# Nanobody substitutions against a Brevundimonas DUF6916 protein

The target was a DUF6916 domain-containing protein from an unclassified Brevundimonas.

Target sequence: MSVESPPMLLQAYHFTPFAGRQWLVDTQPKAITIQLDEVENLRGGMPGGRDPFVLIFSTPWDTLLVEGHYLMRPGQDAEAVSIHLIPTQTAPGPRRKYHAVFN

Starting nanobody (both chains numbered sequentially as shown): EVQLVESGGGLVQAGGFLRLSCELRGSIDDGGWMAWFRQAPGKEREFVAGMFFSITYAEFVKGRFTISRDNAKSTVYLQMSSLKPEDTAIYFCARSKDGLIKKKAEDYDYWGRGTQVTVSS

Co-folded model of the target and the binder:
Amino acid sequence: MSVESPPMLLQAYHFTPFAGRQWLVDTQPKAITIQLDEVENLRGGMPGGRDPFVLIFSTPWDTLLVEGHYLMRPGQDAEAVSIHLIPTQTAPGPRRKYHAVFN
Amino acid sequence: EVQLVESGGGLVQAGGFLRLSCELRGSIDDGGWMAWFRQAPGKEREFVAGMFFSITYAEFVKGRFTISRDNAKSTVYLQMSSLKPEDTAIYFCARSKDGLIKKKAEDYDYWGRGTQVTVSS
Repeated sequence: MSVESPPMLLQAYHFTPFAGRQWLVDTQPKAITIQLDEVENLRGGMPGGRDPFVLIFSTPWDTLLVEGHYLMRPGQDAEAVSIHLIPTQTAPGPRRKYHAVFN
Repeated sequence: EVQLVESGGGLVQAGGFLRLSCELRGSIDDGGWMAWFRQAPGKEREFVAGMFFSITYAEFVKGRFTISRDNAKSTVYLQMSSLKPEDTAIYFCARSKDGLIKKKAEDYDYWGRGTQVTVSS
């Protein structure tokens, strides 16, 4: 019998303690640092389903992540989670923004 | 102030069932990261189960216990089945300061008072 169960459905409260903190992204050849800027609750969730939310991440302008699924962790020794990052259109600025949408 | 309140312990026959509850009380919205530990007389507290992005069980559980969460009640449950006399212990829920799940009791800062589970043969 496996000692691990399937991953539970992720909720906004899984991420709120880590807002404003830097996360690690398991990229090759070397992990990079990304910042969780905000956990934004959304309206309009399905009855009986997850309350929808968006994670807003950012990197320095010279760091570019294309759309994709990344293994990310909120600390060096933390459990990693797969997050689908989508770069957002923004005016030029000091940081690049990404959204992860949880419906 | 953060408070962890366990309930659901009691006396049960070997092979029986119990459902433990751990309610998080207080003003902190800290992501609900909680773990269960247990302590038998004369022994150190040992990790039983925890939930973060996924669920982790100690090896001795061997599929007999199930951890779950009711988000609306800020409560984590430990459903215990196929109970054995060696499961007799005080069961605690615990939380680390940084909200991360760790297997060593020394890494946890918030503890409930515990709930006694006694399994008779």

All structures were modelled, and every effect on binding was judged from the modelled interface rather than measured.

## The binder's CDR loops

The S54K/I55H mutant, altered in CDR2, was predicted to bind about as well as the starting design. Neither could be placed reliably on the target, so there were no contacts to compare. The start remained the working design.

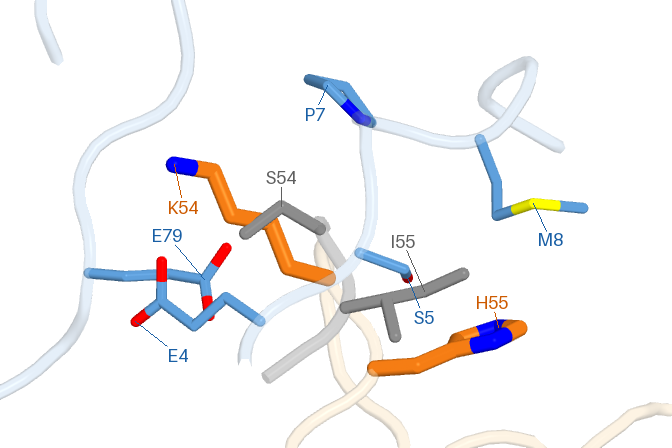
S54K and I55H near target S5, P7 and E79, with old side chains gray, new ones orange and target residues blue. Dashes in these pictures mark polar contacts in a single prediction; only those that persist from model to model count as bonds in the text.

W33T in CDR1 with E59L in CDR2 left predicted affinity essentially unchanged. T33 had no consistent partner, while L59 lay against target M1 and shared a backbone hydrogen bond with it. These contacts brought no evident gain, and the pair was dropped.

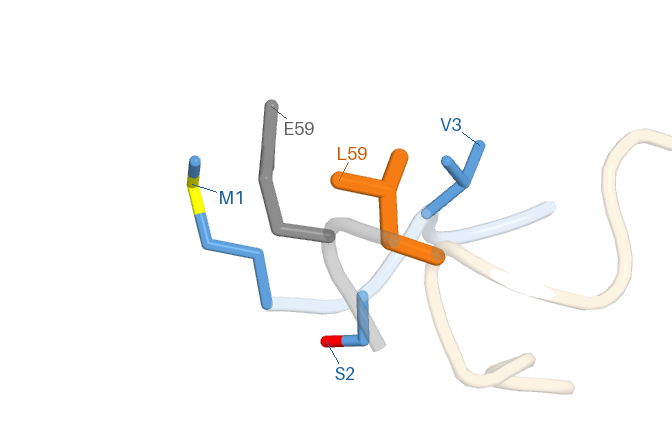
E59L beside target M1, S2 and V3.

With F52E and T56M in CDR2, predicted affinity was lower. The mutant's placement was uncertain, leaving any cost of trading an aromatic ring for a charge speculative. Neither substitution was kept.

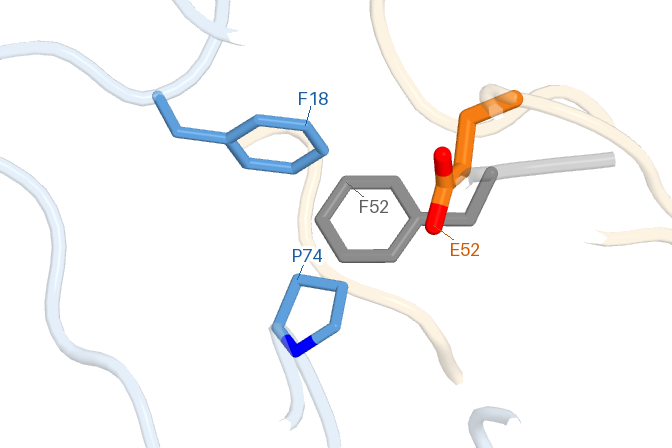
F52E near target F18 and P74, with the old binder laid onto the new pose.

The CDR2 mutant Y57W/A58M was expected to be a weaker binder. Both side chains grew, but no dependable model showed whether bulk mattered. The working design stayed the same.

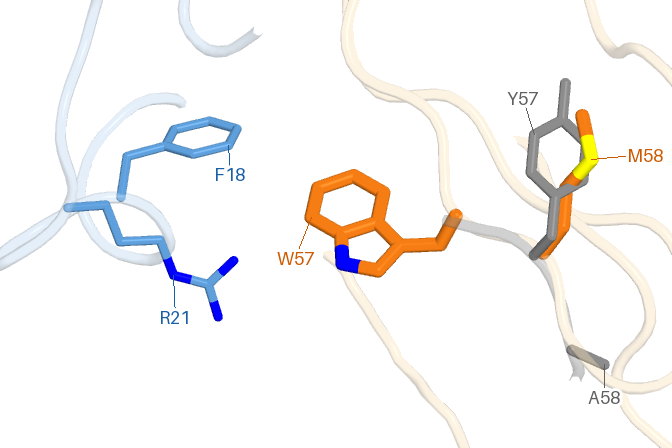
Y57W and A58M near target F18 and R21, with the old binder laid onto the new pose.

G32D in CDR1 and S54V in CDR2 were together predicted to bind more weakly. They replaced a flexible glycine and removed a hydroxyl, but the unresolved interface offered no explanation. Both were discarded.

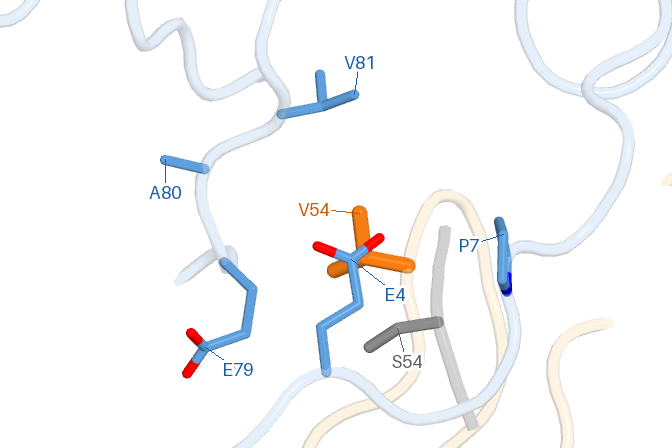
S54V near target E4, P7 and E79.

For Y57L in CDR2 with L100V in CDR3, predicted affinity held about level. These smaller side chains left the binding mode unsettled and were not adopted.

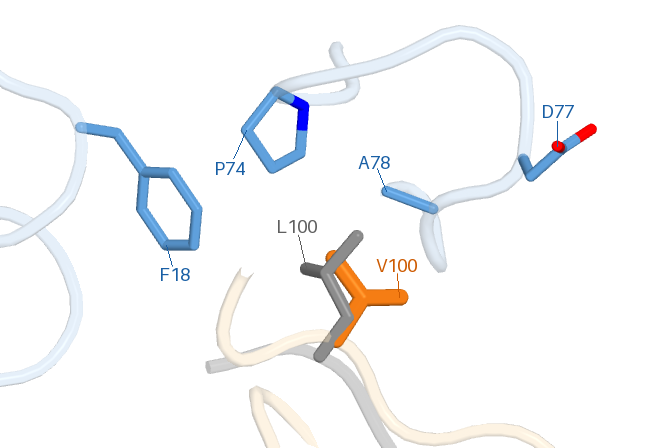
L100V near target F18, P74 and A78.

F52L in CDR2 with I101T in CDR3 was predicted to bind more tightly, and became the working design. A defined interface now appeared, with L52 against target F18 and T101 grazing target E79. Leucine may have fitted beside F18 more easily than a rigid ring, and threonine may have suited the acidic neighbour better than isoleucine. Their contributions could not be separated.

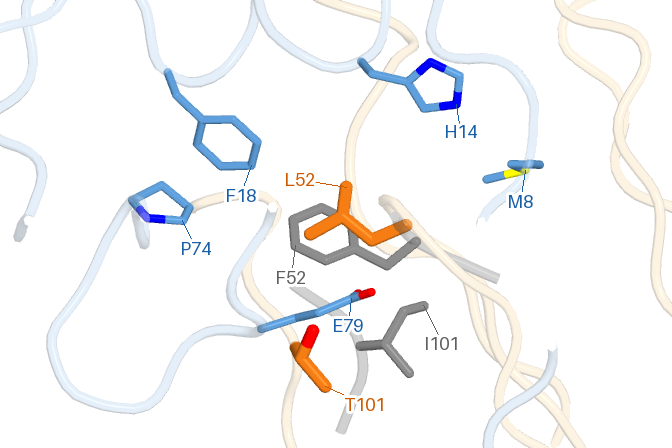
F52L and I101T among target H14, F18, P74 and E79.

## CDR2 and CDR3 around target F18 and E79

Predicted affinity was lower for S54R in CDR2 with K97V in CDR3. R54 kept the backbone hydrogen bond to target E79, replaced serine's side-chain bond with a salt bridge, and reached target P7 and the S5 backbone. V97 brushed target R21, where lysine had lacked a regular partner. Binder F53, however, lost its backbone bond to E79, which may have outweighed these and other new contacts. The mutant was set aside.

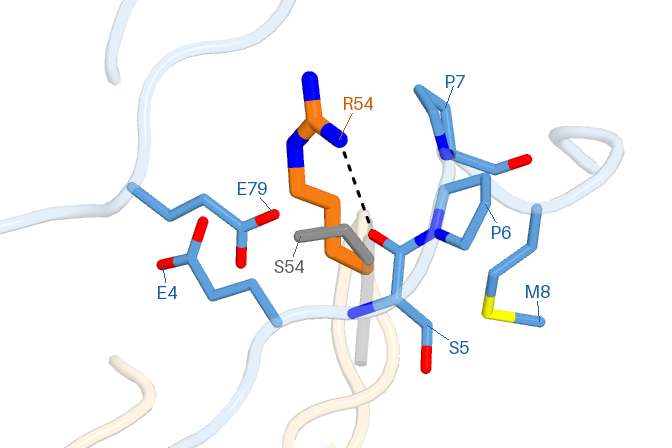
S54R near target S5, P7 and E79.

The CDR2 mutant F53L/I55P was expected to be a much weaker binder. F53 had nestled among target L10, H14, F15, F18, W23, P74, E79 and V81, and I55 had paired its backbone with target S5. The mutant had no reliable placement and was dropped. Leucine may have underfilled that largely hydrophobic pocket, and proline lacks the backbone NH used in strand pairing.

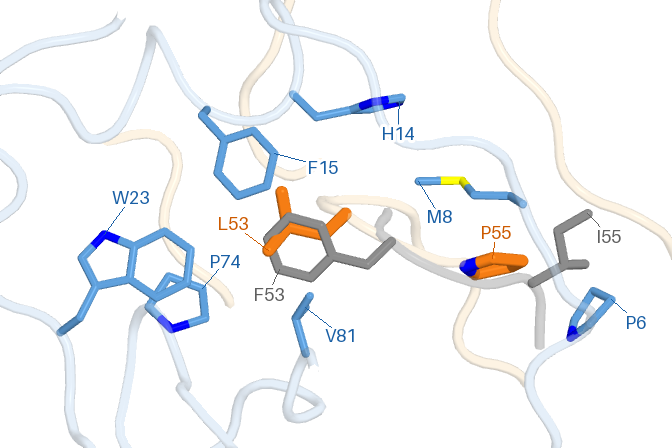
F53L and I55P near target M8, F15, W23 and V81.

F53Q with Y57N, both in CDR2, gave far lower predicted affinity and was not retained. Y57 had shared a backbone hydrogen bond with target V3, but the mutant could not be docked with any certainty. A polar glutamine probably suited the F53 pocket poorly, and asparagine may have favored an extended backbone less than tyrosine.

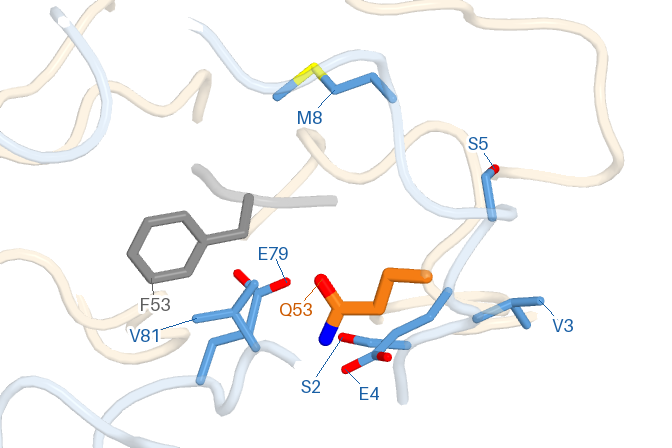
F53Q near target M8, E79 and V81, with the variant laid onto the earlier design's pose.

D29L in CDR1 with G99W in CDR3 was predicted to bind far more weakly. D29 had rested on target P17, and G99 had only skimmed target F18. The defined interface disappeared, perhaps because tryptophan could not fit where glycine had, although D29L could also have contributed. Neither went forward.

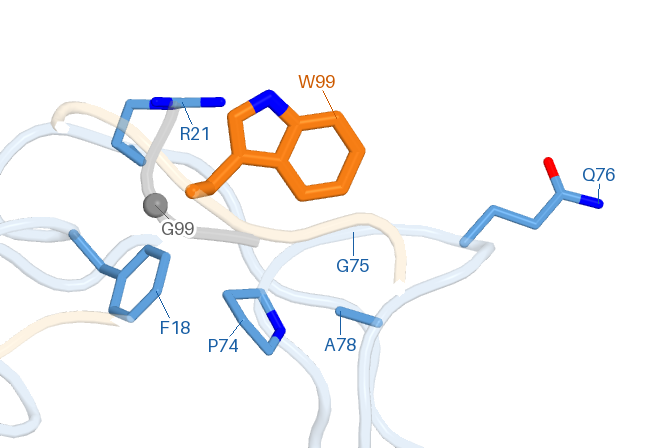
G99W near target F18, R21 and P74.

Combining S54R in CDR2 with L100S and Y108L in CDR3 gave higher predicted affinity, and all were carried forward. R54 lay along target P7 and E79, keeping the backbone bond to E79 but not serine's side-chain bond. S100 only brushed target F18 and A78, whereas leucine had leaned on F18 and P74. Position 108 stayed out of regular contact, and binder K103 gained a hydrogen bond to target S2. Since S54R had also been in a mutant predicted to be weaker, the accompanying substitutions evidently mattered.

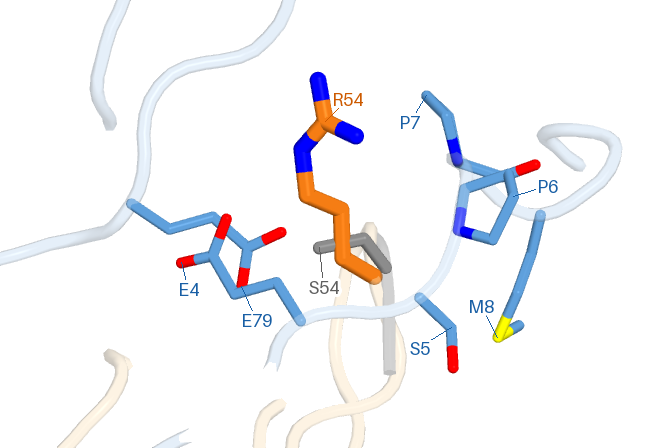
S54R beside target E4, P7 and E79.

The mutant carrying W33Y in CDR1 and K97V in CDR3 was expected to be a stronger binder, and became the working design. Neither residue at 33 engaged the target consistently. V97 gained a backbone hydrogen bond to target R21, while binder D98 lost one and F53 lost touch with target F18. Binder T101 settled against target E79 and bonded to the D77 and E79 backbones. This suggested that CDR3 had shifted, with valine's effect depending on its surroundings.

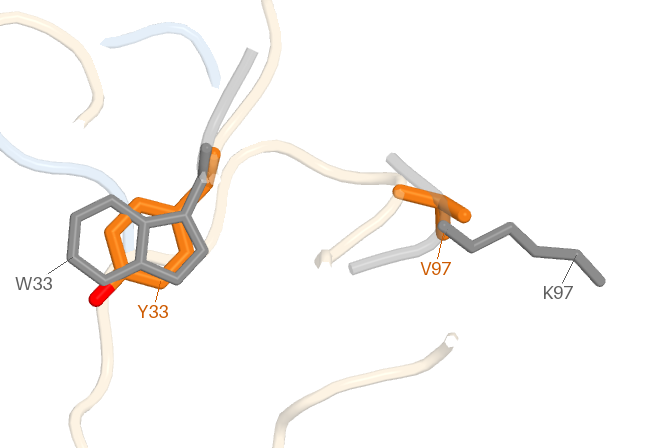
K97V and W33Y, with no target residue close enough to be drawn.

## The target's N-terminal strand and adjoining surface

R54Y with T56V in CDR2 was predicted to bind much more weakly and was discarded. Y54 preserved the contacts with target P7 and E79, but lacked the hydrogen bond arginine had by then formed to the target S5 backbone. V56, like threonine, only grazed target S2, V3 and E4. Binder T101 also lost its backbone bond with target D77. The lost bonds, and the loss of positive charge beside acidic residues, may have contributed.

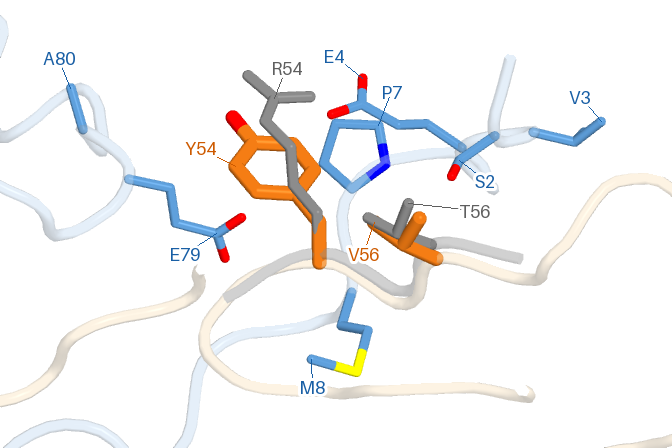
R54Y and T56V near target V3, E4, P7 and E79.

Predicted affinity was higher with I28T in CDR1 and E59L in CDR2, and both joined the working design. Position 28 had no lasting target partner before or after. L59 kept glutamate's backbone bond and contact with target M1. Leucine plausibly suited methionine's nonpolar side chain, but E59L had brought no predicted gain alongside W33T, and the unchanged contacts did not explain this result.

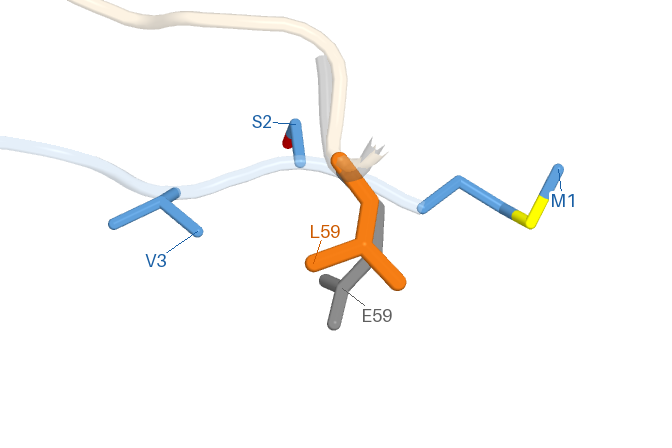
E59L next to target M1, S2 and V3.

D29E in CDR1 with F53I in CDR2 was expected to be a far weaker binder. D29 had hydrogen-bonded to target T16 and touched P17, while F53 had filled its pocket and bonded through its backbone to target M8 and E79. No trustworthy complex remained, and the pair was dropped. Glutamate may have been too long, or branched isoleucine a poor substitute for a flat ring.

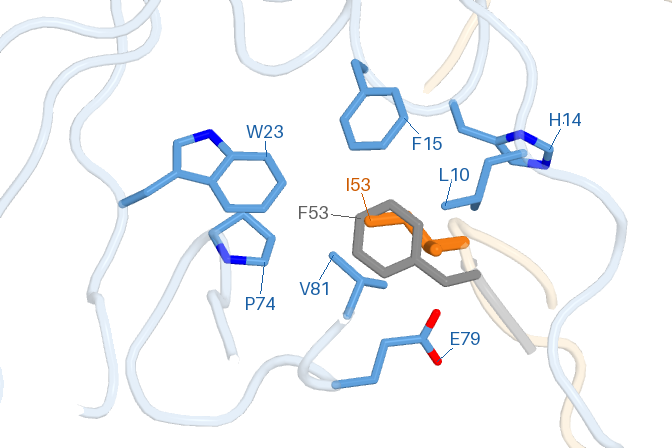
F53I among target L10, H14, F15, W23 and V81.

For the CDR2 mutant L52F/R54K/I55P, predicted affinity was much lower. L52 had contacted target F18 and E79, R54 had by now formed a salt bridge with target E4, and I55 had bonded to target S5 and touched M8. The mutant's position was unresolved, and it was not kept. Lysine preserved the charge, so suspicion fell more on the larger ring or the proline, though none was isolated.

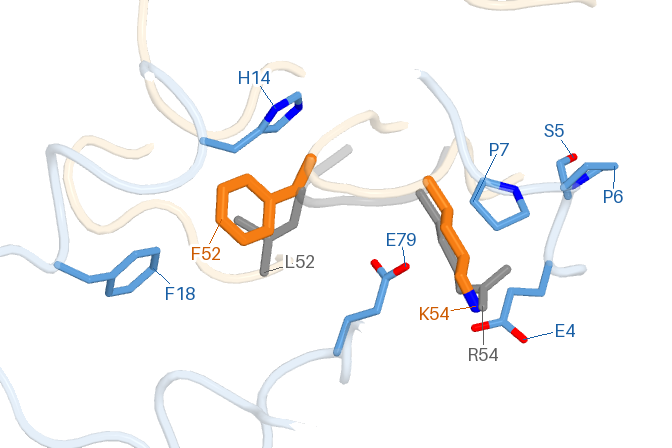
R54K and L52F near target E4, P7, F18 and E79.

L52F with Y57S in CDR2 was predicted to bind far more weakly, leaving the working design unchanged. L52's contacts with target F18 and E79, and Y57's backbone bond with target V3, gave way to an uncertain model. Every design with phenylalanine at 52 had a poorly defined or unproductive interface, although serine may also have loosened the strand.

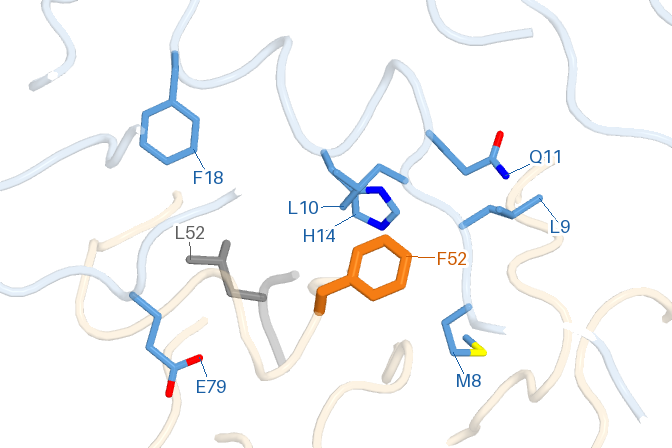
L52F near target H14, F18 and E79.

Y57L in CDR2 with K102N in CDR3 was expected to be a stronger binder, and both were adopted. L57 retained the backbone bond with target V3, so that pairing did not need an aromatic side chain. N102 still touched target D77 but lacked lysine's salt bridge, and binder I55 lost contact with target M8. The contacts did not account for the gain.

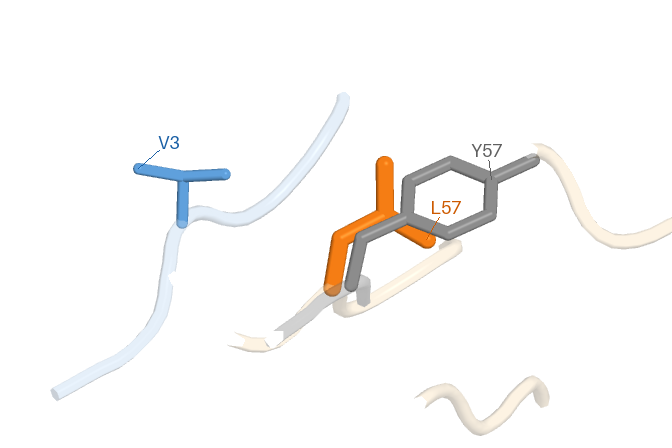
Y57L beside target V3.

## The whole interface

That mutant was the best design overall, with a confidently modelled interface and far higher predicted affinity than the start. It carried I28T, W33Y, F52L, S54R, Y57L, E59L, K97V, L100S, I101T, K102N and Y108L.

Final sequence: EVQLVESGGGLVQAGGFLRLSCELRGSTDDGGYMAWFRQAPGKEREFVAGMLFRITLALFVKGRFTISRDNAKSTVYLQMSSLKPEDTAIYFCARSVDGSTNKKAEDLDYWGRGTQVTVSS

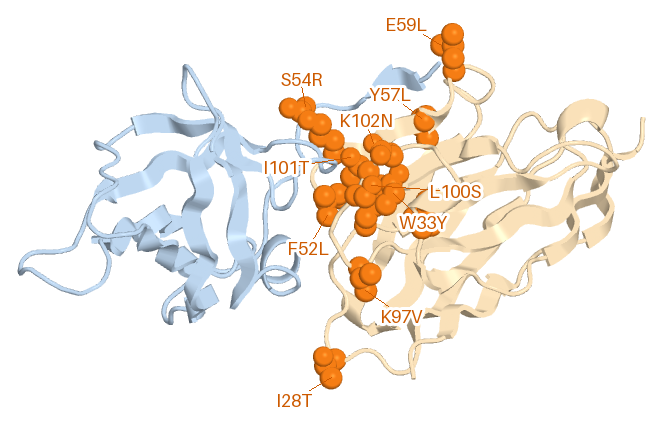
The whole final complex, with the target pale blue, the binder pale orange and side chains that differ from the start as orange spheres.

The predictions favored an extended CDR2 running along the target's N-terminus, with binder positions 59, 57, 55 and 53 pairing backbones with target M1, V3, S5 and M8. F53 supplied an aromatic anchor among target L10, H14, F15, W23, P74 and V81. Beside it, the models preferred a medium-sized hydrophobic leucine at 52 against target F18 and, in a suitable background, arginine at 54 near target E4, P7 and E79. Leucine served at 57 and 59.

Around this core, binder D29 offered a short polar side chain to target T16, and framework R69 and N71 met target Y13. In CDR3, V97's backbone bonded to target R21, the small polar T101 engaged target D77 and E79, and K103 reached target S2.

The predictions disfavored mutants that replaced F53, restored phenylalanine at 52, or placed tyrosine at 54, proline at 55, a small polar residue at 57 or tryptophan at 99. Because substitutions always came in combination, these preferences remained inferences, and an added salt bridge was no guarantee of higher predicted affinity.